Researcher: The target is a NERD domain-containing protein from Candidatus Desantisbacteria, possibly just one domain of it: MNDKIYYESNLCLDFTKSRLAKKVDKKGFGGLSSVDFIVETENKSIFIEVKNISSGEEEQQKEWINELSKPKQNPFLFKMGVKFKDTILKKWAMNEDYDKEIHYIVILKFDKFNVSQRYKLWKEFHSYLPLCLRTNPDFKRKVTLTRWKIYNVEEWNNDTYYRKFPIRVLGHV

The starting design is a 77-residue minibinder: MRLFDFLRDSGDYFDQIDLLIEEAIRQGYTGEEIVSLLQEYFGIPEDEAIEIVLTFFEDNGYEELAEALREAVRRRR

The predicted pose of the binder on its target:
Amino acid sequence: MNDKIYYESNLCLDFTKSRLAKKVDKKGFGGLSSVDFIVETENKSIFIEVKNISSGEEEQQKEWINELSKPKQNPFLFKMGVKFKDTILKKWAMNEDYDKEIHYIVILKFDKFNVSQRYKLWKEFHSYLPLCLRTNPDFKRKVTLTRWKIYNVEEWNNDTYYRKFPIRVLGHV
Amino acid sequence: MRLFDFLRDSGDYFDQIDLLIEEAIRQGYTGEEIVSLLQEYFGIPEDEAIEIVLTFFEDNGYEELAEALREAVRRRR
């Protein structure tokens, strides 16, 4: 089996062109969360969270619409921010390197949530992320988060940088 | 169109949308024309493109442009 090809629900994530790819281990100490995947290139770490809501139950999809649509104090974005911060905390605790430039991409596969809704969500995303860890000179340990996005699968596959790591939708066999 | 050639060198989908809107405003395009550009360059359906352009206008303090676009949309019923 290719150790850089991953399956998440009905998605196949192909990271074979990366230097390193891993699905982040969620077992361990309670109270810490994480993103789903970390993909390393020579000069970047790509943190990837996958939310495939379209593959879930219809009642659960309705609950997701309500959560994603909150205009302020968005609980989805809060959770995405916690996942990012906890991923860094886990790396720190395990004495792993996080010195590279970091991109954080949330892949939101949800057919009922259109591009304008993802755009609005993206415009608020920065306020839930610890951007000061890049810029504040008092912080000795830097976390260089430079790019954050909320993409569907097509937007990921069409991005000029990420399209070398294609995501394929399965389930029409 | 030559006036948006900078988009071909940008690798970021949402950043490309923002860059297109900013450049179109600088060149005097109306909200309706910007909606049409989003449809042409990104294949975004009209209603969704309207929402994106309104979001950009409101987030960046272009209130006169936002109101003009809202009124133009109302007239098109």

What does the site look like?

Modeller: The target offers a helix carrying V115, S116, R118, Y119, K120, W122 and K123, preceded by N114. Alongside are strand residues R147, K149, I150 and Y151, helical E155, and loop residues D159 and T160. The binder meets this hydrophobic and basic surface with helices 2 and 4 and nearby loops. Throughout, residues numbered above 100 are the target's and the rest are the binder's. Every structure and binding outcome here comes from computation rather than measurement.

Each variant is compared with the reference, the best design so far.

Researcher: If we introduce T55M, should we expect the binder to improve?

Modeller: No, expect a decline. T55, on helix 4, lies against Y119 and K120. Methionine keeps both and also reaches S116, so the contacts alone don't explain the loss. The longer, more flexible side chain may fit less comfortably. Threonine stays.

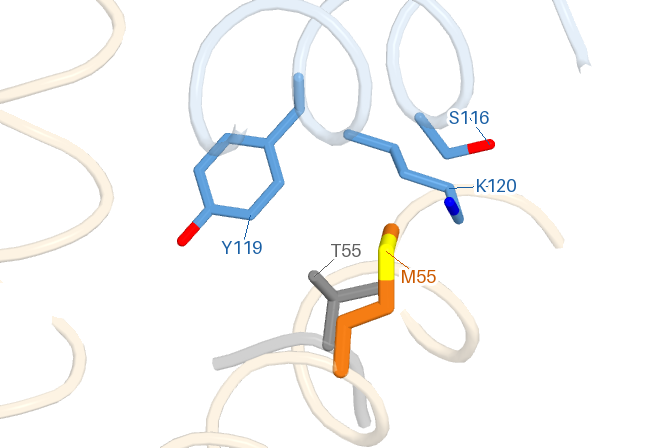
T55M beside target S116, Y119 and K120, with the old side chain gray, the new one orange and target residues blue. The close-ups each come from a single predicted structure, whose polar contacts are dashed; some don't hold up in repeat predictions, and the text doesn't count them.

Researcher: Up, down or flat: binding after D18S with E48V?

Modeller: Sharply down, in the prediction. D18, on helix 2, hydrogen-bonds to Y119, rests against it and W122, and forms a salt bridge with K123. E48, on helix 4, contacts N114 and V115 and hydrogen-bonds to the V115 backbone. The variant cannot be placed reliably on the target. Losing those polar interactions is a plausible cause, but neither mutation can be blamed alone, and both are dropped.

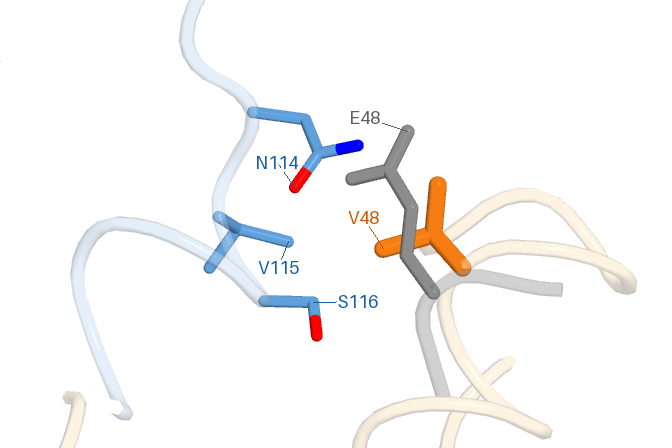
E48V with target N114, V115 and S116.

Researcher: True or false: D59S makes the binder weaker.

Modeller: False, it is predicted to become stronger. Position 59, on helix 4, only grazes K123 as either residue. Elsewhere, I17 gains contact with Y119 and E48 with S116, while D12 loses its packing against R147 and D18 against Y119. The binder may settle a little differently, though the local contacts give no clear reason. D59S joins the reference.

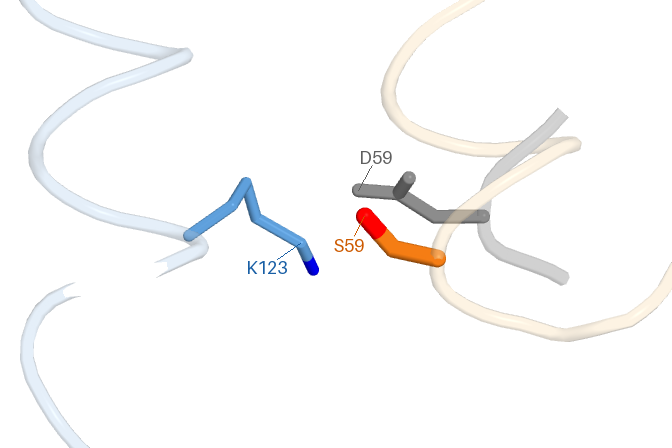
D59S with target K123.

Researcher: Is the Y13V variant worth synthesizing if my goal is tighter binding?

Modeller: Yes, likely, since predicted binding improves. Y13, on helix 2, touches V115 and E155, whereas valine keeps only E155. Less contact doesn't itself explain a gain, but perhaps the bulky ring is awkward to accommodate here. Y13V is carried forward.

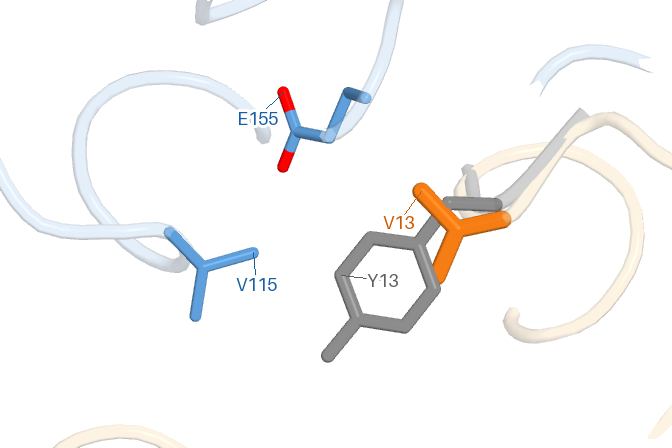
Y13V with target V115 and E155.

Researcher: What is the expected binding outcome of F14L?

Modeller: Probably diminished binding. The F14 ring, on helix 2, nestles among R118, Y119 and W122. Leucine keeps the two aromatic neighbours and reaches Y151 but loses R118, and D12 stops packing against K149. A flat ring seems to suit this spot better than a branched aliphatic chain. The reference is unchanged.

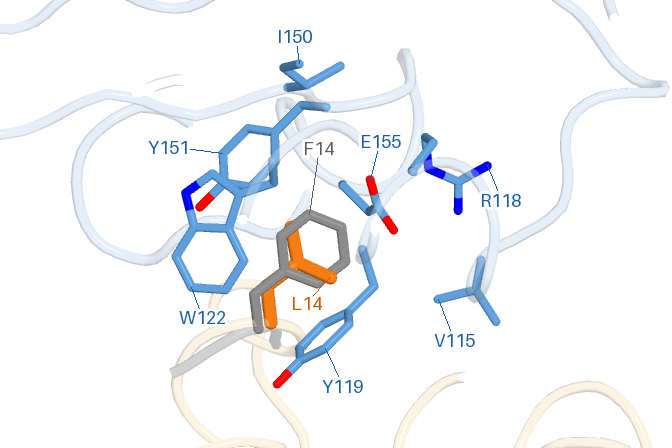
F14L with target residues including R118, Y119, W122 and Y151.

Researcher: If we introduce D15Y, should we expect an improvement?

Modeller: No, expect no meaningful change. D15, on helix 2, forms a salt bridge with K149, while tyrosine merely brushes K149 and W122. Meanwhile, F14 and E48 gain contact with V115, including a hydrogen bond from E48 to its backbone. These gains may offset the lost charge pair. We keep D15.

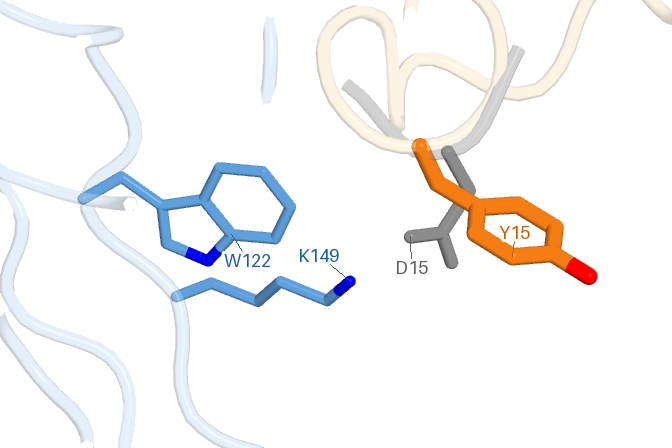
D15Y with target W122 and K149.

Researcher: With D12W and D18V together, does binding go up, go down or stay flat?

Modeller: It is predicted to go far down. Loop residue D12 pairs with R147 and K149 and hydrogen-bonds to Y151, while D18 engages Y119, W122 and K123. No dependable bound structure emerges for the variant. Swapping both acids for hydrophobic residues plausibly leaves the target's basic groups without partners, though the two effects can't be separated. Neither mutation is kept.

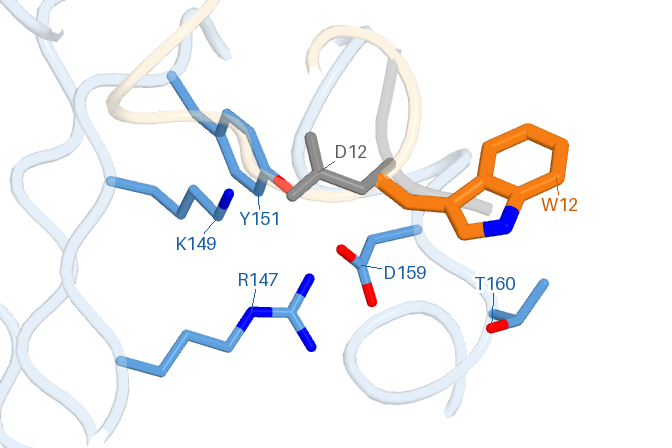
D12W, with the variant laid onto the earlier design's pose, near target R147, K149, Y151, D159 and T160.

Researcher: True or false: D12S with F14Y weakens binding.

Modeller: False, modelled binding strengthens. Serine gives up the salt bridges of D12 but retains a hydrogen bond to Y151, and it removes a negative charge near the target's D159. Y14 preserves the ring contacts with R118, Y119 and W122 and adds Y151 and E155. It also hydrogen-bonds to E155 and the I150 backbone, as a hydroxyl can both donate and accept. The new bonds and reduced repulsion may each help, but neither mutation is tested alone. Both enter the reference.

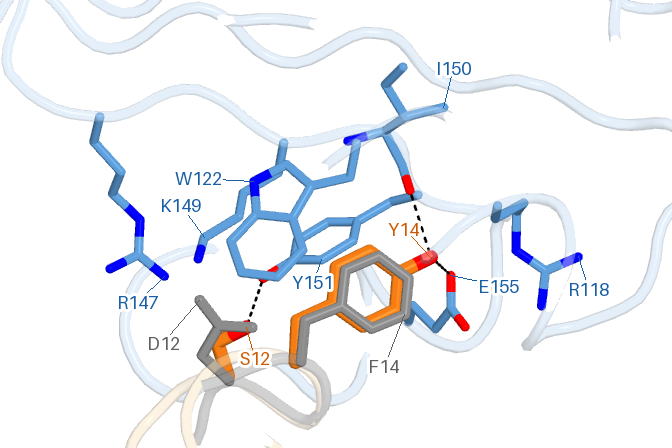
F14Y and D12S with target R118, W122, R147, K149, I150, Y151 and E155.

Researcher: Is I21T worth making for tighter binding?

Modeller: Probably not, as predicted binding looks unchanged. I21, on helix 2, only skims Y119, and threonine has no lasting target contact. That marginal touch apparently contributes little. I21 stays.

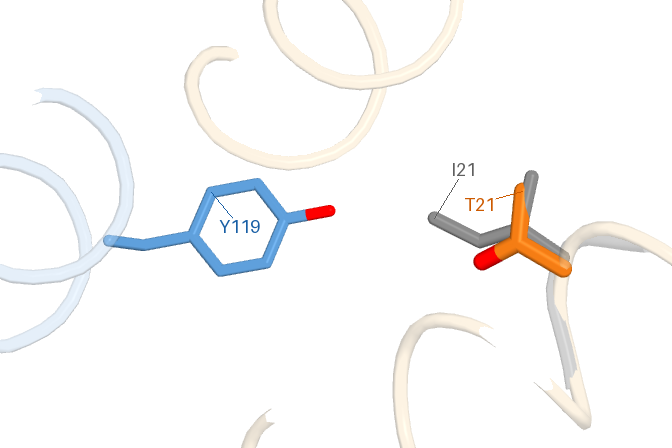
I21T with target Y119.

Researcher: What outcome should we expect from D47K?

Modeller: Probably unchanged binding. Neither residue at this helix 4 position engages the target consistently, which may be why even a charge reversal is tolerated. It is not adopted.

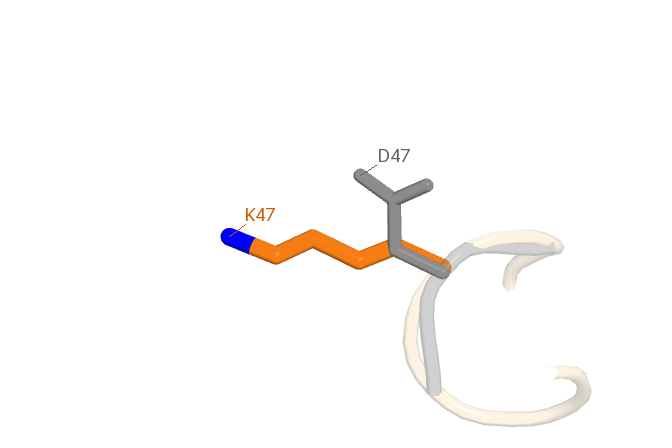
D47K, with no target residue close enough to be drawn.

Researcher: If we introduce Y41F and E48Q, should the binder improve?

Modeller: No, expect about the same binding. Position 41, on helix 3, makes no persistent target contact either way. Glutamine at 48 lies against N114 and S116 just as glutamate does, suggesting that this contact needs no charge. The reference stands.

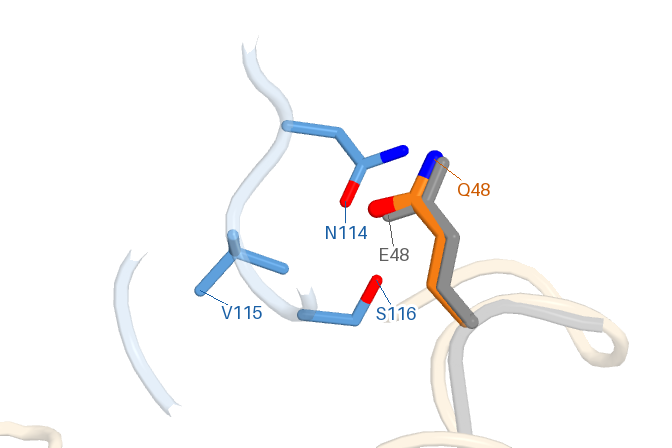
E48Q with target N114, V115 and S116.

Researcher: Up, down or flat after E48Q with E64D?

Modeller: Flat, by prediction. This time Q48 touches N114 but not S116, and position 64, on helix 5, stays out of the interface. The S116 contact from position 48 therefore looks dispensable. Neither mutation is retained.

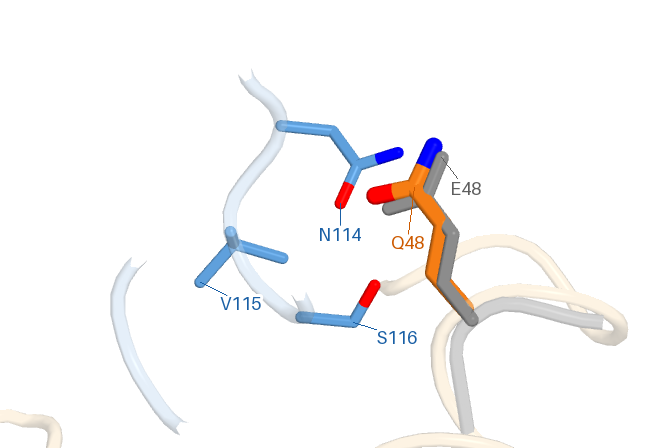
E48Q alongside target N114, V115 and S116.

Researcher: True or false: E51A makes the binder weaker.

Modeller: False, its computed binding barely shifts. E51, on helix 4, pairs with K120 in the starting design, but in the current reference it only grazes S116, as alanine does. There seems to be little to lose, and the reference keeps E51.

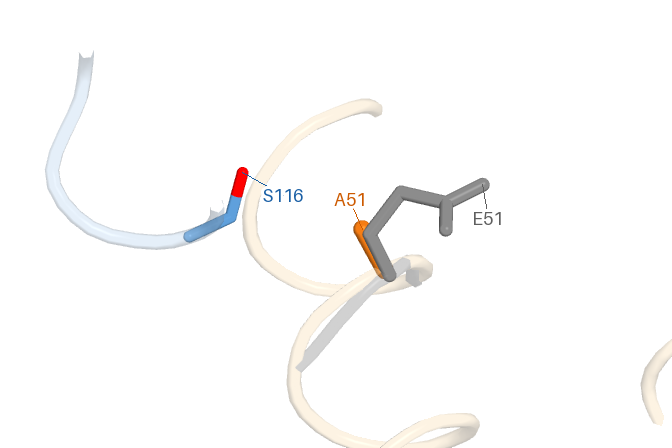
E51A with target S116.

Researcher: Would the F56V variant be worth synthesizing for tighter binding?

Modeller: No, it is predicted to bind far worse. F56, on helix 4, only lightly touches Y119 and K123, and valine actually makes firmer contact with Y119. S12 also gains a hydrogen bond to K149. However, the backbone hydrogen bond between G11 and T160 disappears, as does the contact of T55 with K123. The large ring may support the binder's shape and so position other residues. F56 stays.

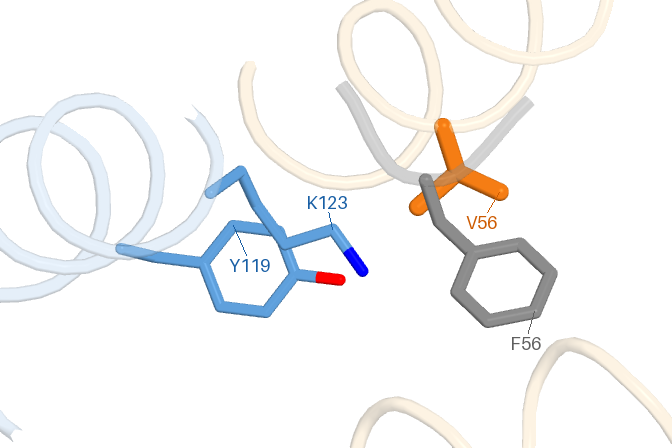
F56V with target Y119 and K123.

Researcher: What is the expected outcome of D15L?

Modeller: Probably greatly diminished binding. D15 now forms salt bridges with both R147 and K149. Leucine holds no stable target contact, and a new hydrogen bond from S12 to K149 apparently can't compensate. The tolerated D15Y variant still has D12 to pair with those basic residues, so with serine at 12, D15 may matter more. Tyrosine and leucine also differ, so that remains an inference. Aspartate is retained.

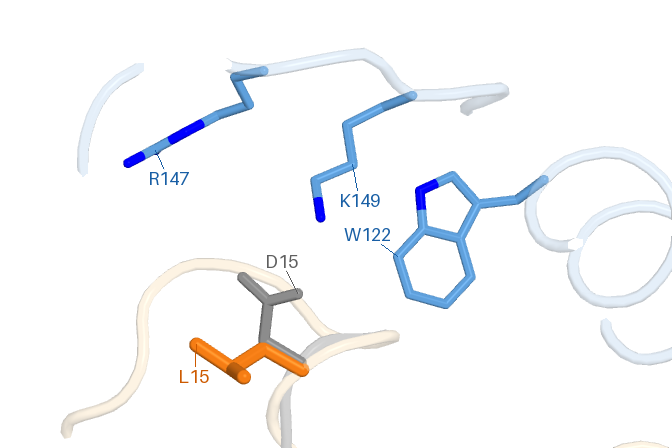
D15L with target W122, R147 and K149.

Researcher: If we introduce Q39M, should we expect a gain?

Modeller: No, expect little difference. Neither glutamine nor methionine at this helix 3 position makes sustained contact with the target, so the interface probably feels little of the swap. Q39 stays.

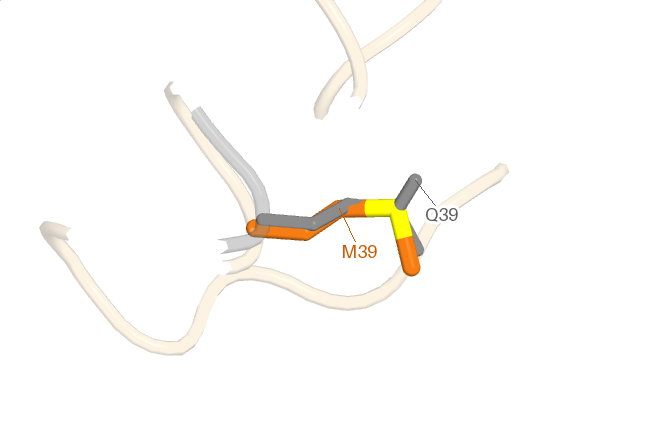
Q39M, with no target residue near enough to be drawn.

Researcher: Up, down or flat: binding after I52F?

Modeller: Down by a large margin, in the prediction. I52, on helix 4, sits against S116 and Y119. Phenylalanine keeps both and adds V115, and E51 gains a hydrogen bond to S116. But loop residue I44 loses V115, and G11 loses its backbone bond to T160. The larger ring may shift the binder out of position. The mutation is dropped.

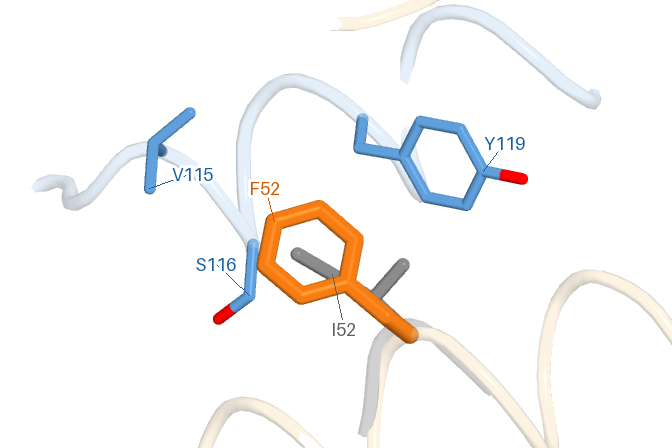
I52F with target V115, S116 and Y119.

Researcher: Which design comes out best overall?

Modeller: The one carrying D12S, Y13V, F14Y and D59S. It is predicted to bind far better than the start, with a confidently modelled interface. Its sequence is: MRLFDFLRDSGSVYDQIDLLIEEAIRQGYTGEEIVSLLQEYFGIPEDEAIEIVLTFFESNGYEELAEALREAVRRRR

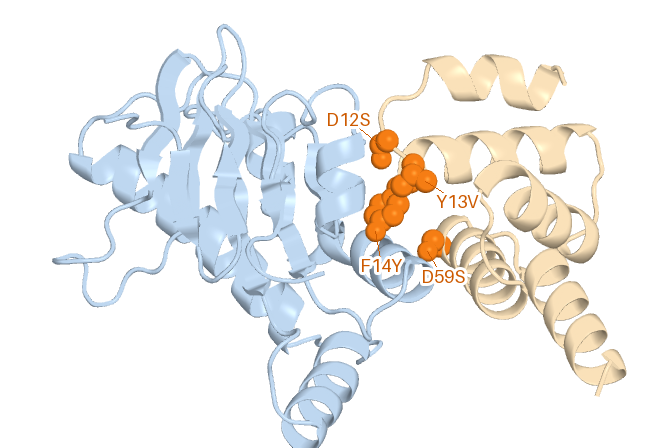
The whole final complex, with the target pale blue, the binder pale orange and the side chains that differ from the start as orange spheres.

Researcher: So what does this target want from a binder?

Modeller: The predictions favor an aromatic ring at binder position 14, among R118, Y119 and W122. The best combination has tyrosine there, bonding to E155 and the I150 backbone, with serine at 12 bonding to Y151. They also favor acids facing the target's basic groups: D15 toward R147 and K149, and probably D18 toward K123, although D18 changes only in double mutants.

Around these, I17, I52 and T55 cover Y119, I44 meets V115, and the G11 backbone bonds to T160. Valine is preferred over tyrosine at 13 and serine over aspartate at 59, while 56 does better with its large ring.

The predictions argue against leucine at 14, leucine at 15 once D12 is gone, and bulkier residues such as phenylalanine at 52 or methionine at 55, even when they add contacts. The mutations tried at 21, 39, 41, 47, 51 and 64, like glutamine at 48, offer no expected gain.